# Fitting a nanobody to VapC32

How can one small protein cover greasy side chains while also satisfying the acids and amides beside them? This site on ribonuclease VapC32 from Mycobacterium tuberculosis poses that problem, since its helices mix leucines and valines with polar groups that need partners when they lose contact with water.

Target sequence: MILVDTSVWIEHLRAADARLVELLGDDEAGCHPLVIEELALGSIKQRDVVLDLLANLYQFPVVTHDEVLRLVGRRRLWGRGLGAVDANLLGSVALVGGARLWTRDKRLKAACAESGVALAEEVS

Starting nanobody: QLQLVESGGGLVQAGGSMRLSCAASGTSSAIARGWHRQAPGKQRELVAKISTSRIYYDDSVKGRFTISRDNTKNTVYLQMNSLKVEDTAVYYCAAITLANPGKTYWGQGTQVTVSS

The two are predicted to dock like this:
Amino acid sequence: MILVDTSVWIEHLRAADARLVELLGDDEAGCHPLVIEELALGSIKQRDVVLDLLANLYQFPVVTHDEVLRLVGRRRLWGRGLGAVDANLLGSVALVGGARLWTRDKRLKAACAESGVALAEEVS
Amino acid sequence: QLQLVESGGGLVQAGGSMRLSCAASGTSSAIARGWHRQAPGKQRELVAKISTSRIYYDDSVKGRFTISRDNTKNTVYLQMNSLKVEDTAVYYCAAITLANPGKTYWGQGTQVTVSS
Repeated sequence: MILVDTSVWIEHLRAADARLVELLGDDEAGCHPLVIEELALGSIKQRDVVLDLLANLYQFPVVTHDEVLRLVGRRRLWGRGLGAVDANLLGSVALVGGARLWTRDKRLKAACAESGVALAEEVS
Repeated sequence: QLQLVESGGGLVQAGGSMRLSCAASGTSSAIARGWHRQAPGKQRELVAKISTSRIYYDDSVKGRFTISRDNTKNTVYLQMNSLKVEDTAVYYCAAITLANPGKTYWGQGTQVTVSS
């Protein structure tokens, strides 16, 4: 199961990404409630339909406020330009066995590598 | 490529019932389904749609039409009851996917004719 983050969805919604198309066809693409919230703040064609379809994907668990704060402190995630959603996604992927994170954000990639969170392979 | 095949149309008397079916092939998860209709000389209009969390009906059909789906057959249905002459149209099924979110997929259409 691959957690597809906001950066990947935004680009896919502008122009279909062949790898994401394959993951969707194989039921390997997962989403996250906080990613849906971020996408809902953007300009999306067919907004209500797209948000509803995203909610139909496998949903990664949301990490609690206190668990995120402990993770940020323990892994020294502060002061690196990460957003609150980024920190939650990092914790969420770690809770799901065999899961990987797909992001285009270099800072989130670096945080994943340092935290031992598996990244999805980037192949265009 | 997603393909949609409609069936079930035909001639029916006013007050009668009819069920339309739309089978999808080549689909993935995360698909929204719907029915549209186009009466002679009119624009195509949304009749009903079904997604994970919501069902929508146009006011002109509310209480008379029911949309449903069978995910094991990848098929959506439109049960049309208490049919009126005004329901006469070509009925099209439609789909929107996360794989190609900018595109609406259409079936070929099926004629529904309601006689008085």

All structures and binding outcomes here are computed, and none has been measured. Numbering runs sequentially along each chain and follows no antibody scheme. Each trial mutates the template, the best design so far, within its binding loops, CDR1 to CDR3.

## CDR1 and CDR2 along the target helix

Trial 1. Binder I31 only grazes target L53. What does a charged side chain, I31R, do here?

Result: The mutation is predicted to be neutral, and the template stays. Arginine is just as peripheral, which probably explains the tolerance, although binder P101 loses its backbone hydrogen bond to target Q46.

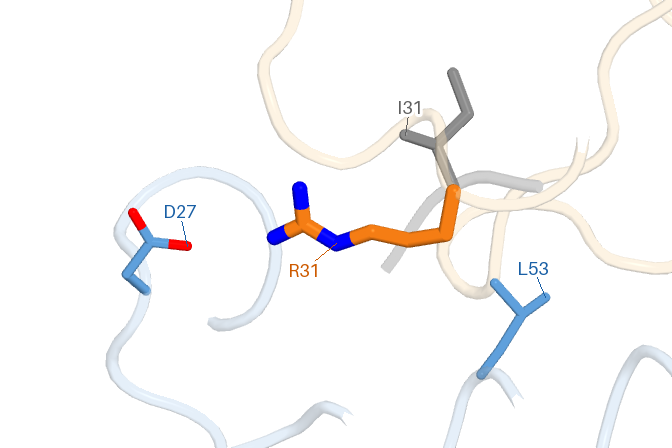
I31R near target D27 and L53, with the old side chain gray, the new one orange and target residues blue. These views use one predicted model apiece and draw its polar contacts as dashes; the description keeps to bonds found in a majority of the models.

Trial 2. Binder S51 rests against target D52 and hydrogen-bonds to it. How does S51H compare?

Result: Predicted binding is about the same, so serine stays. Histidine lies against target D48, V49 and D52, perhaps making up for the lost bond with broader contact.

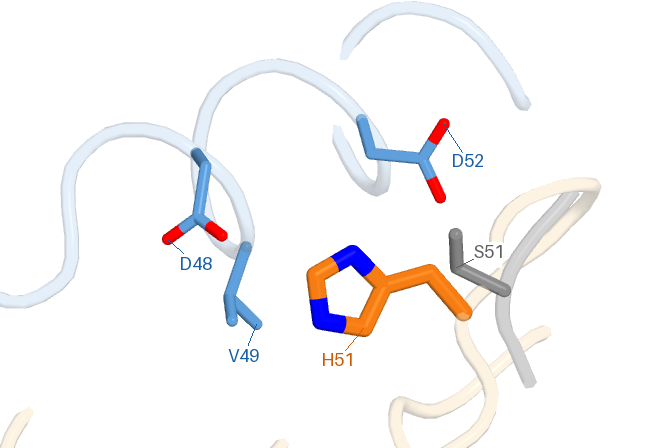
S51H with target D48, V49 and D52.

Trial 3. Binder T52 touches target N56 and makes a backbone hydrogen bond to target D52, while binder R54 has no consistent partner. What follows from T52Q+R54K?

Result: The modelled interface improves, giving a new template. Glutamine keeps threonine's contacts, and lysine settles against target D52. Its positive charge may suit that acid, but neither mutation is tested alone.

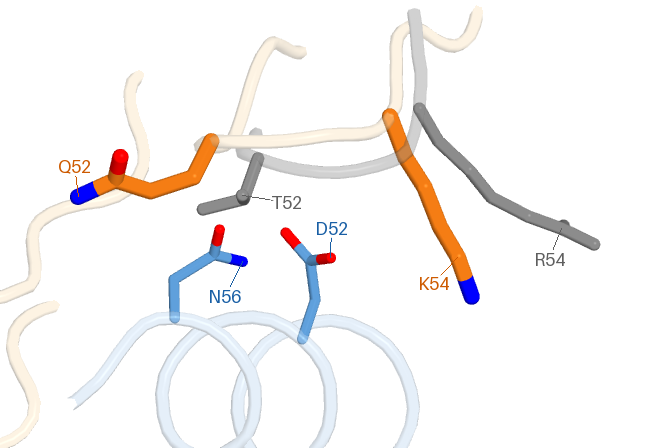
T52Q+R54K with target D52 and N56.

Trial 4. Binder K54 now meets target D52. What if K54L removes the charge?

Result: This is a better predicted binder and is carried forward. Leucine lies against target D48 instead, suggesting that fit can matter more than charge here.

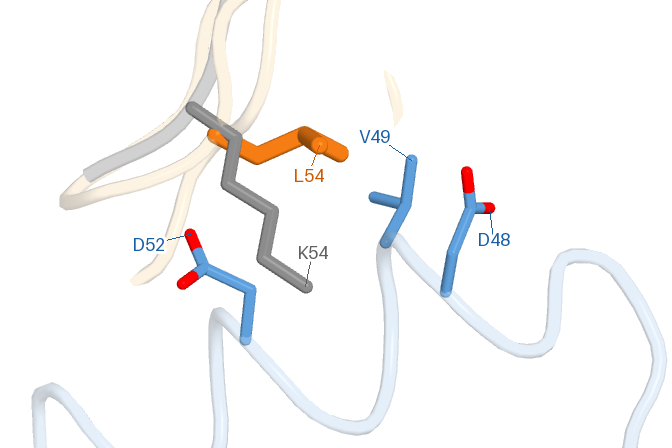
K54L with target D48, V49 and D52.

## CDR3 at the leucine patch

Trial 5. Binder L98 nestles among target L53, L54 and L57, with a backbone hydrogen bond to target H12. How does the similarly nonpolar L98M fare?

Result: It is predicted to bind much more weakly and is dropped. Methionine keeps the bond and reaches target W9 and V50, but leaves L57. A flexible, unbranched chain may fill this patch less well.

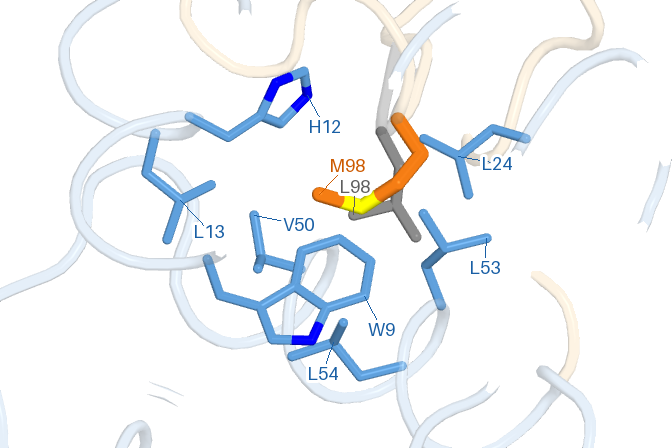
L98M with target W9, H12, V50, L53 and L54.

## Around target V49 to N56, and the loop at CDR3's end

Trial 6. Binder A30 brushes target L53 and L57, while binder Q52 contacts target D52 and N56. What does A30N+Q52A change?

Result: The pair is predicted to be beneficial and joins the template. Asparagine hydrogen-bonds to target N56 and the backbone of L53, and alanine preserves glutamine's contacts. Binder S29 loses its bond to the target L24 backbone. The new bonds plausibly outweigh that loss, though trimming glutamine could also help.

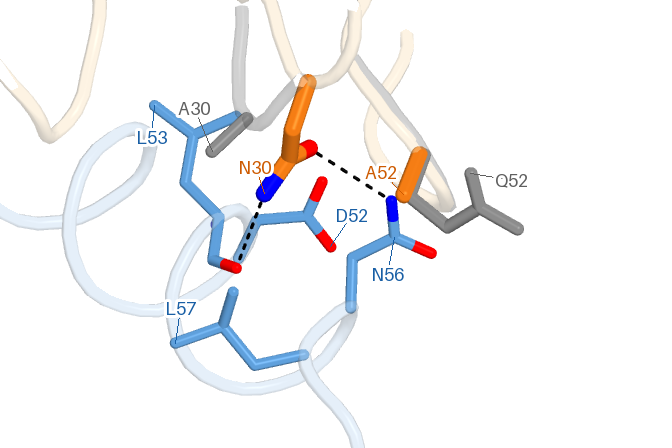
A30N+Q52A with target D52, L53, N56 and L57.

Trial 7. Binder A32 touches target V49 and L53, and binder L54 covers target D48 and V49. Where does A32M+L54K lead?

Result: The modelled interface holds level, and the template is unchanged. Methionine touches only target V49, and lysine returns to target D52. Binder A52 and S53 lose backbone bonds to that aspartate, while a new bond from S53 to target N56 may compensate.

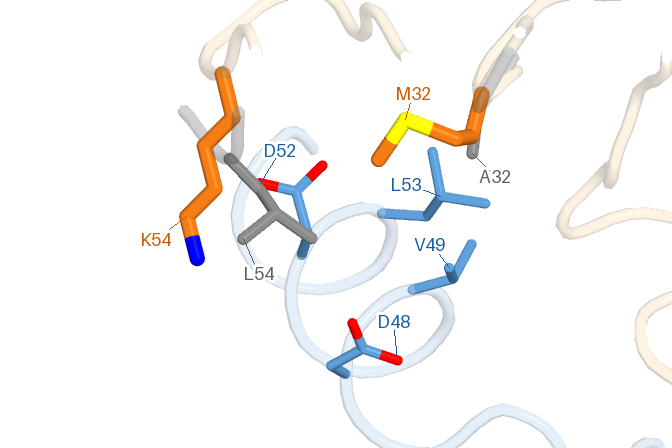
A32M+L54K with target D48, V49, D52 and L53.

Trial 8. With binder A32 on target V49 and L53, and binder S51 bonded to target D52, what about A32L+S51Y?

Result: This much poorer predicted binder is set aside. Leucine meets target V49, and tyrosine leans on target D52 without bonding. Binder K49 loses its salt bridge to target D48, and binder S53 its backbone bond to D52. The combined bulk may unseat CDR2.

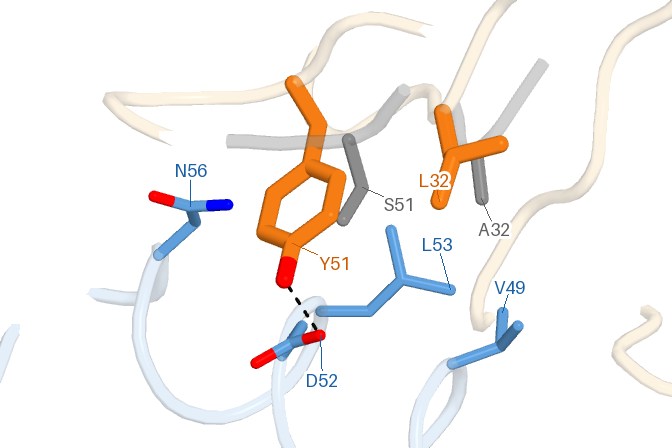
A32L+S51Y with target V49, D52, L53 and N56.

Trial 9. Binder A32 still contacts target V49 and L53, whereas binder G102 has no lasting contact. How does A32G+G102N turn out?

Result: It is predicted to bind more tightly and becomes the template. Glycine largely gives up alanine's packing, while asparagine hydrogen-bonds to the backbone of target L13 and R14. That anchoring is a plausible cause, though the mutations' effects are not separated.

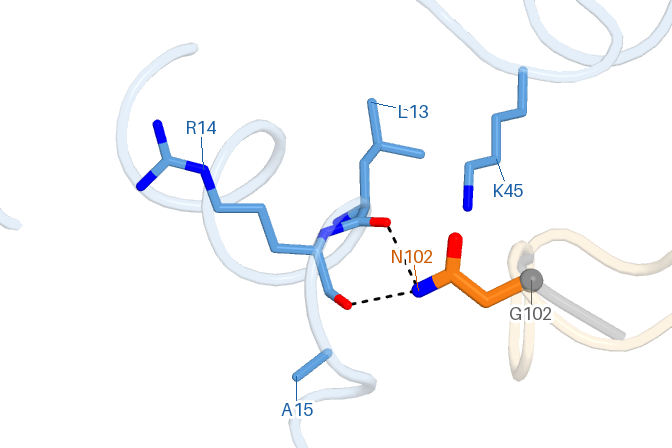
G102N with target L13, R14, A15 and K45.

## The nonpolar centre and its polar rim

Trial 10. Binder L98 sits against target L24, L53, L54 and L57. What does an aromatic ring, L98Y, bring?

Result: The modelled interface deteriorates sharply, so leucine stays. Tyrosine contacts target V21 and L24 but abandons L53, L54 and L57. Its rigid, polar-tipped ring probably fits the patch badly.

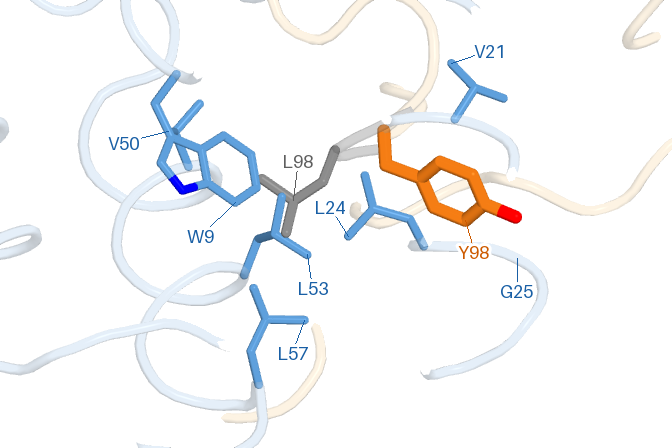
L98Y with target V21, L24, L53 and L57.

Trial 11. Binder I96 rests on target Q46 and V49, and binder T97 skims target L53. What is the effect of I96R+T97L?

Result: The pair is predicted to be strongly deleterious and is discarded. Arginine bonds to target Q46, and leucine stays marginal. The nanobody shifts, breaking binder N30's bond to target N56 and binder K49's salt bridge. Accommodating a long, charged chain may force that movement.

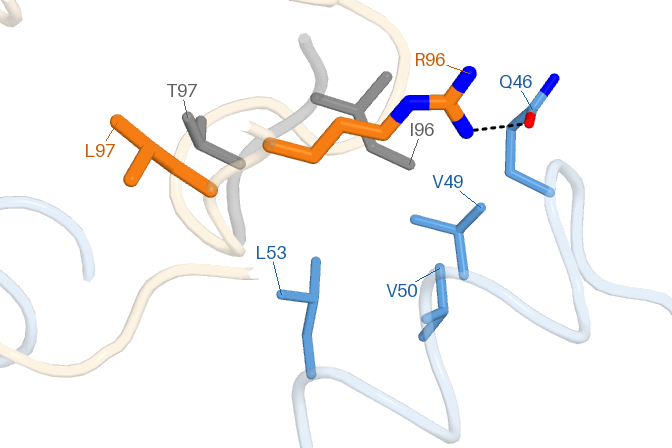
I96R+T97L with target Q46, V49, V50 and L53.

Trial 12. Binder A52 contacts target D52 and N56, and binder N102 bonds to the backbone of target L13 and R14. How does A52T+N102T compare?

Result: It is a poorer predicted binder, and the template stands. Binder T52 adds a hydrogen bond to target N56, but T102 hardly reaches asparagine's partners. The lost anchoring may outweigh the gain.

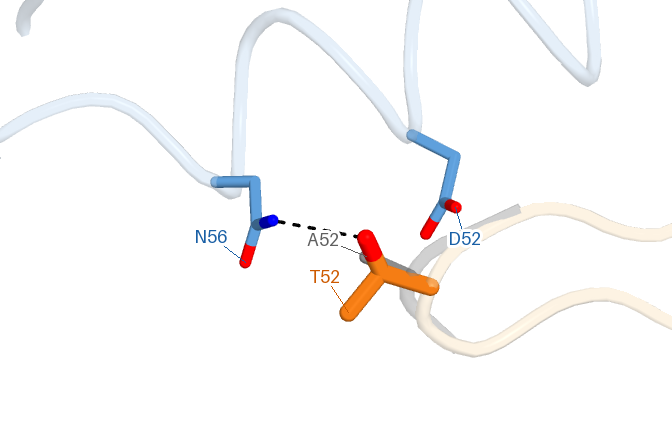
A52T with target D52 and N56.

Trial 13. Binder L54 covers target D48 and V49, and binder I96 covers target Q46 and V49. What happens with L54K+I96T?

Result: Predicted binding is far weaker, and neither mutation is kept. Lysine turns to target D52, while threonine keeps isoleucine's partners and bonds to target Q46. Reduced nonpolar cover around target V49 is a possible cause.

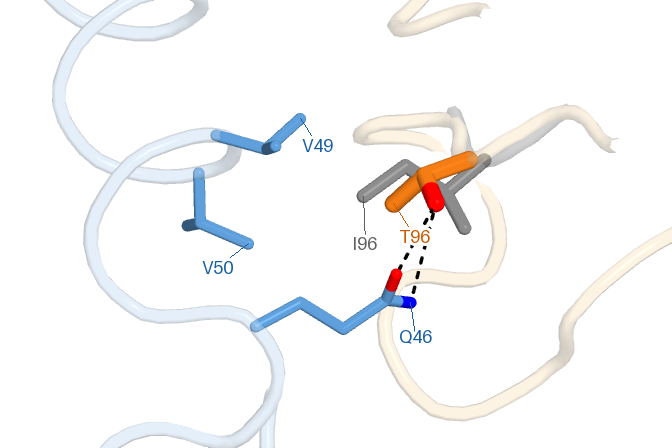
I96T with target Q46, V49 and V50.

Trial 14. Binder N30 bonds to target L53 and N56, with binder I96 again on target Q46 and V49. What does N30W+I96N do?

Result: The modelled interface deteriorates greatly, and the pair is dropped. Tryptophan lies on target N56 and L57 without hydrogen bonds, and binder N96 touches only target V49. The nanobody moves and loses the salt bridge to target D48, suggesting disruption beyond the mutated sites.

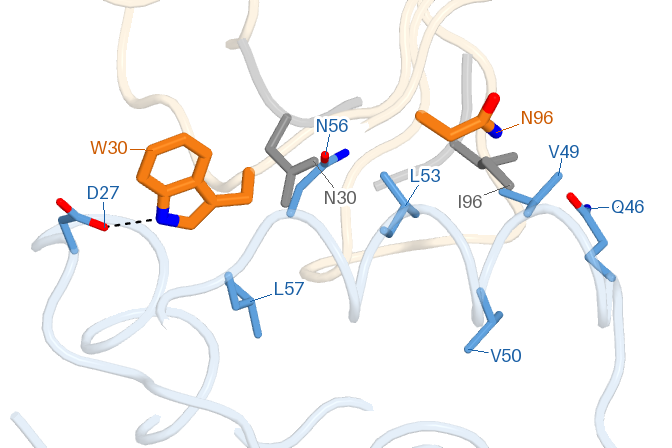
N30W+I96N with target Q46, V49, L53, N56 and L57.

Trial 15. Binder G32 scarcely meets target V49 and L53, while binder L54 lies on target D48 and V49. How does G32D+L54F fare?

Result: It is predicted to bind far more weakly and is not kept. Aspartate gains packing but sits near the like charge of target D52, onto which phenylalanine also moves. Binder N30 loses its hydrogen bonds. Repulsion is a likely contributor.

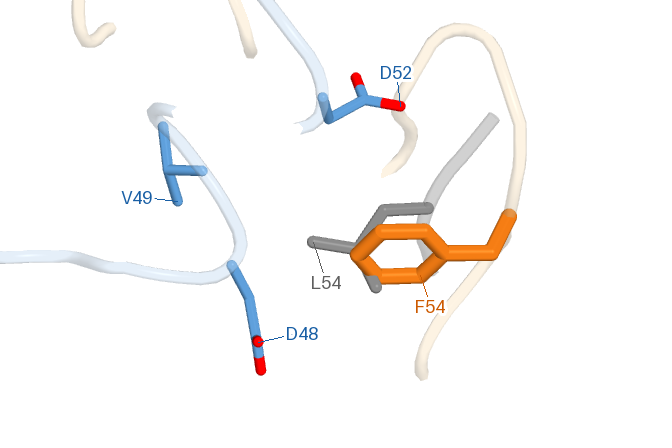
L54F with target D48, V49 and D52.

Trial 16. Binder I96 contacts target Q46 and V49, and binder L98 fills the leucine patch. What if both turn polar, as I96Q+L98T?

Result: This is a much poorer predicted binder, leaving the template in place. Glutamine loses target Q46, and the shorter threonine loses target L24 and L57. Less nonpolar surface is probably buried.

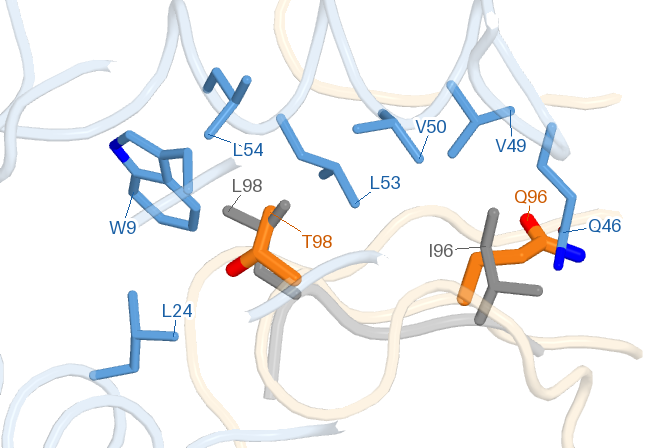
I96Q+L98T with target L24, Q46, V49, L53 and L54.

Trial 17. Binder A52 meets target D52 and N56, and binder A99 touches target V21. What comes of enlarging both with A52T+A99L?

Result: The change is predicted to be deleterious, so the alanines stay. Threonine adds a bond to target N56, and leucine extends to target L24. These added contacts do not explain the decline.

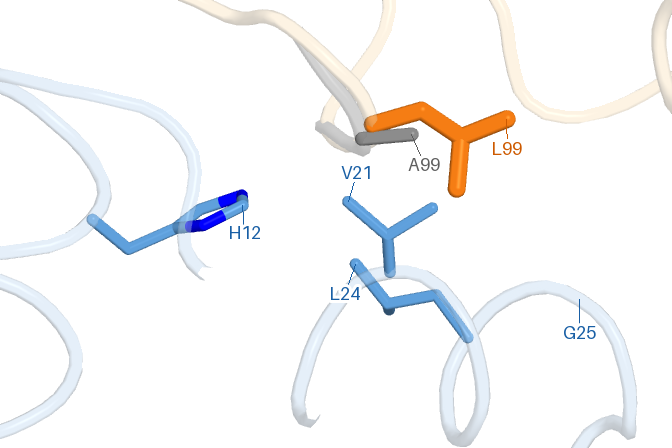
A99L with target H12, V21, L24 and G25.

Trial 18. Binder S51 bonds to target D52, and binder L98 occupies the leucine patch. How does S51T+L98F compare?

Result: Predicted binding weakens greatly, and the template holds. Threonine keeps the bond, while phenylalanine gains target W9, L13 and V50 but loses L57. Binder N30 and A52 lose contact with target N56, so the ring may prise that edge apart.

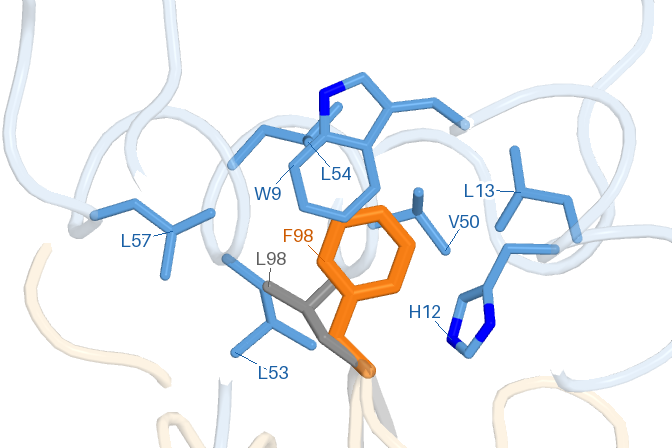
L98F with target W9, L13, V50, L53, L54 and L57.

Trial 19. Binder S53 hydrogen-bonds to target D52 through backbone and side chain. What does the extra methyl of S53T do?

Result: It is predicted to be neutral, and serine stays. Threonine keeps those bonds, and binder L54 gains a backbone bond to target D52. The retained hydroxyl probably accounts for the similarity.

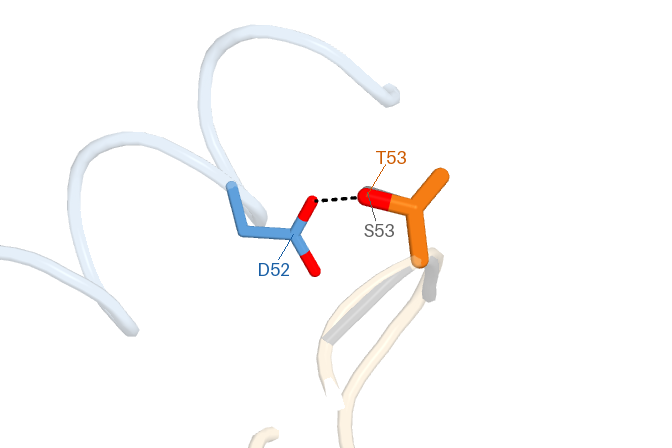
S53T with target D52.

## The whole interface

The best design is the template from trial 9, carrying A30N+A32G+T52A+R54L+G102N. It is a far better predicted binder than the start, with a confidently modelled interface.

Final nanobody: QLQLVESGGGLVQAGGSMRLSCAASGTSSNIGRGWHRQAPGKQRELVAKISASLIYYDDSVKGRFTISRDNTKNTVYLQMNSLKVEDTAVYYCAAITLANPNKTYWGQGTQVTVSS

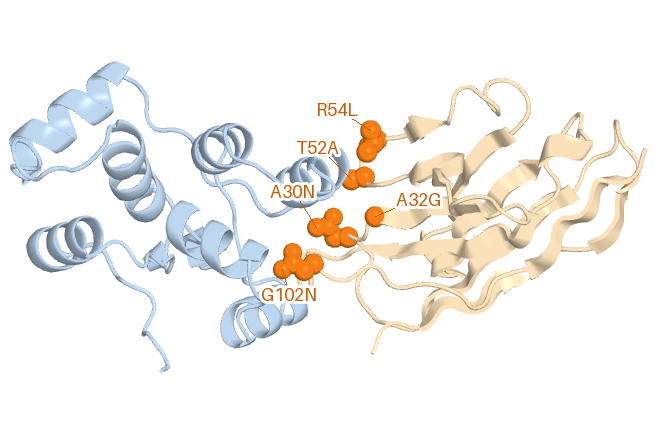
The final complex, with the target pale blue, the binder pale orange and side chains that differ from the start as orange spheres.

The predictions favor branched, nonpolar side chains at the centre: binder L98 in the leucine patch, and binder I96 and L54 around target V49. Every design replacing L98 or I96 is predicted to bind much more weakly, although I96 is never changed alone.

Around that centre, they favor compact polar partners: binder N30 for target N56 and the L53 backbone, binder N102 for the target L13 and R14 backbone, and hydroxyls at binder 51 and 53 for target D52. Binder K49 supplies a salt bridge to target D48, and the best design keeps binder 32, 52 and 99 small.

The predictions argue against methionine or aromatic rings at binder 98 and, less directly, against polar residues at 96, an acid near target D52, and bulk that gains local contact at the expense of surrounding hydrogen bonds.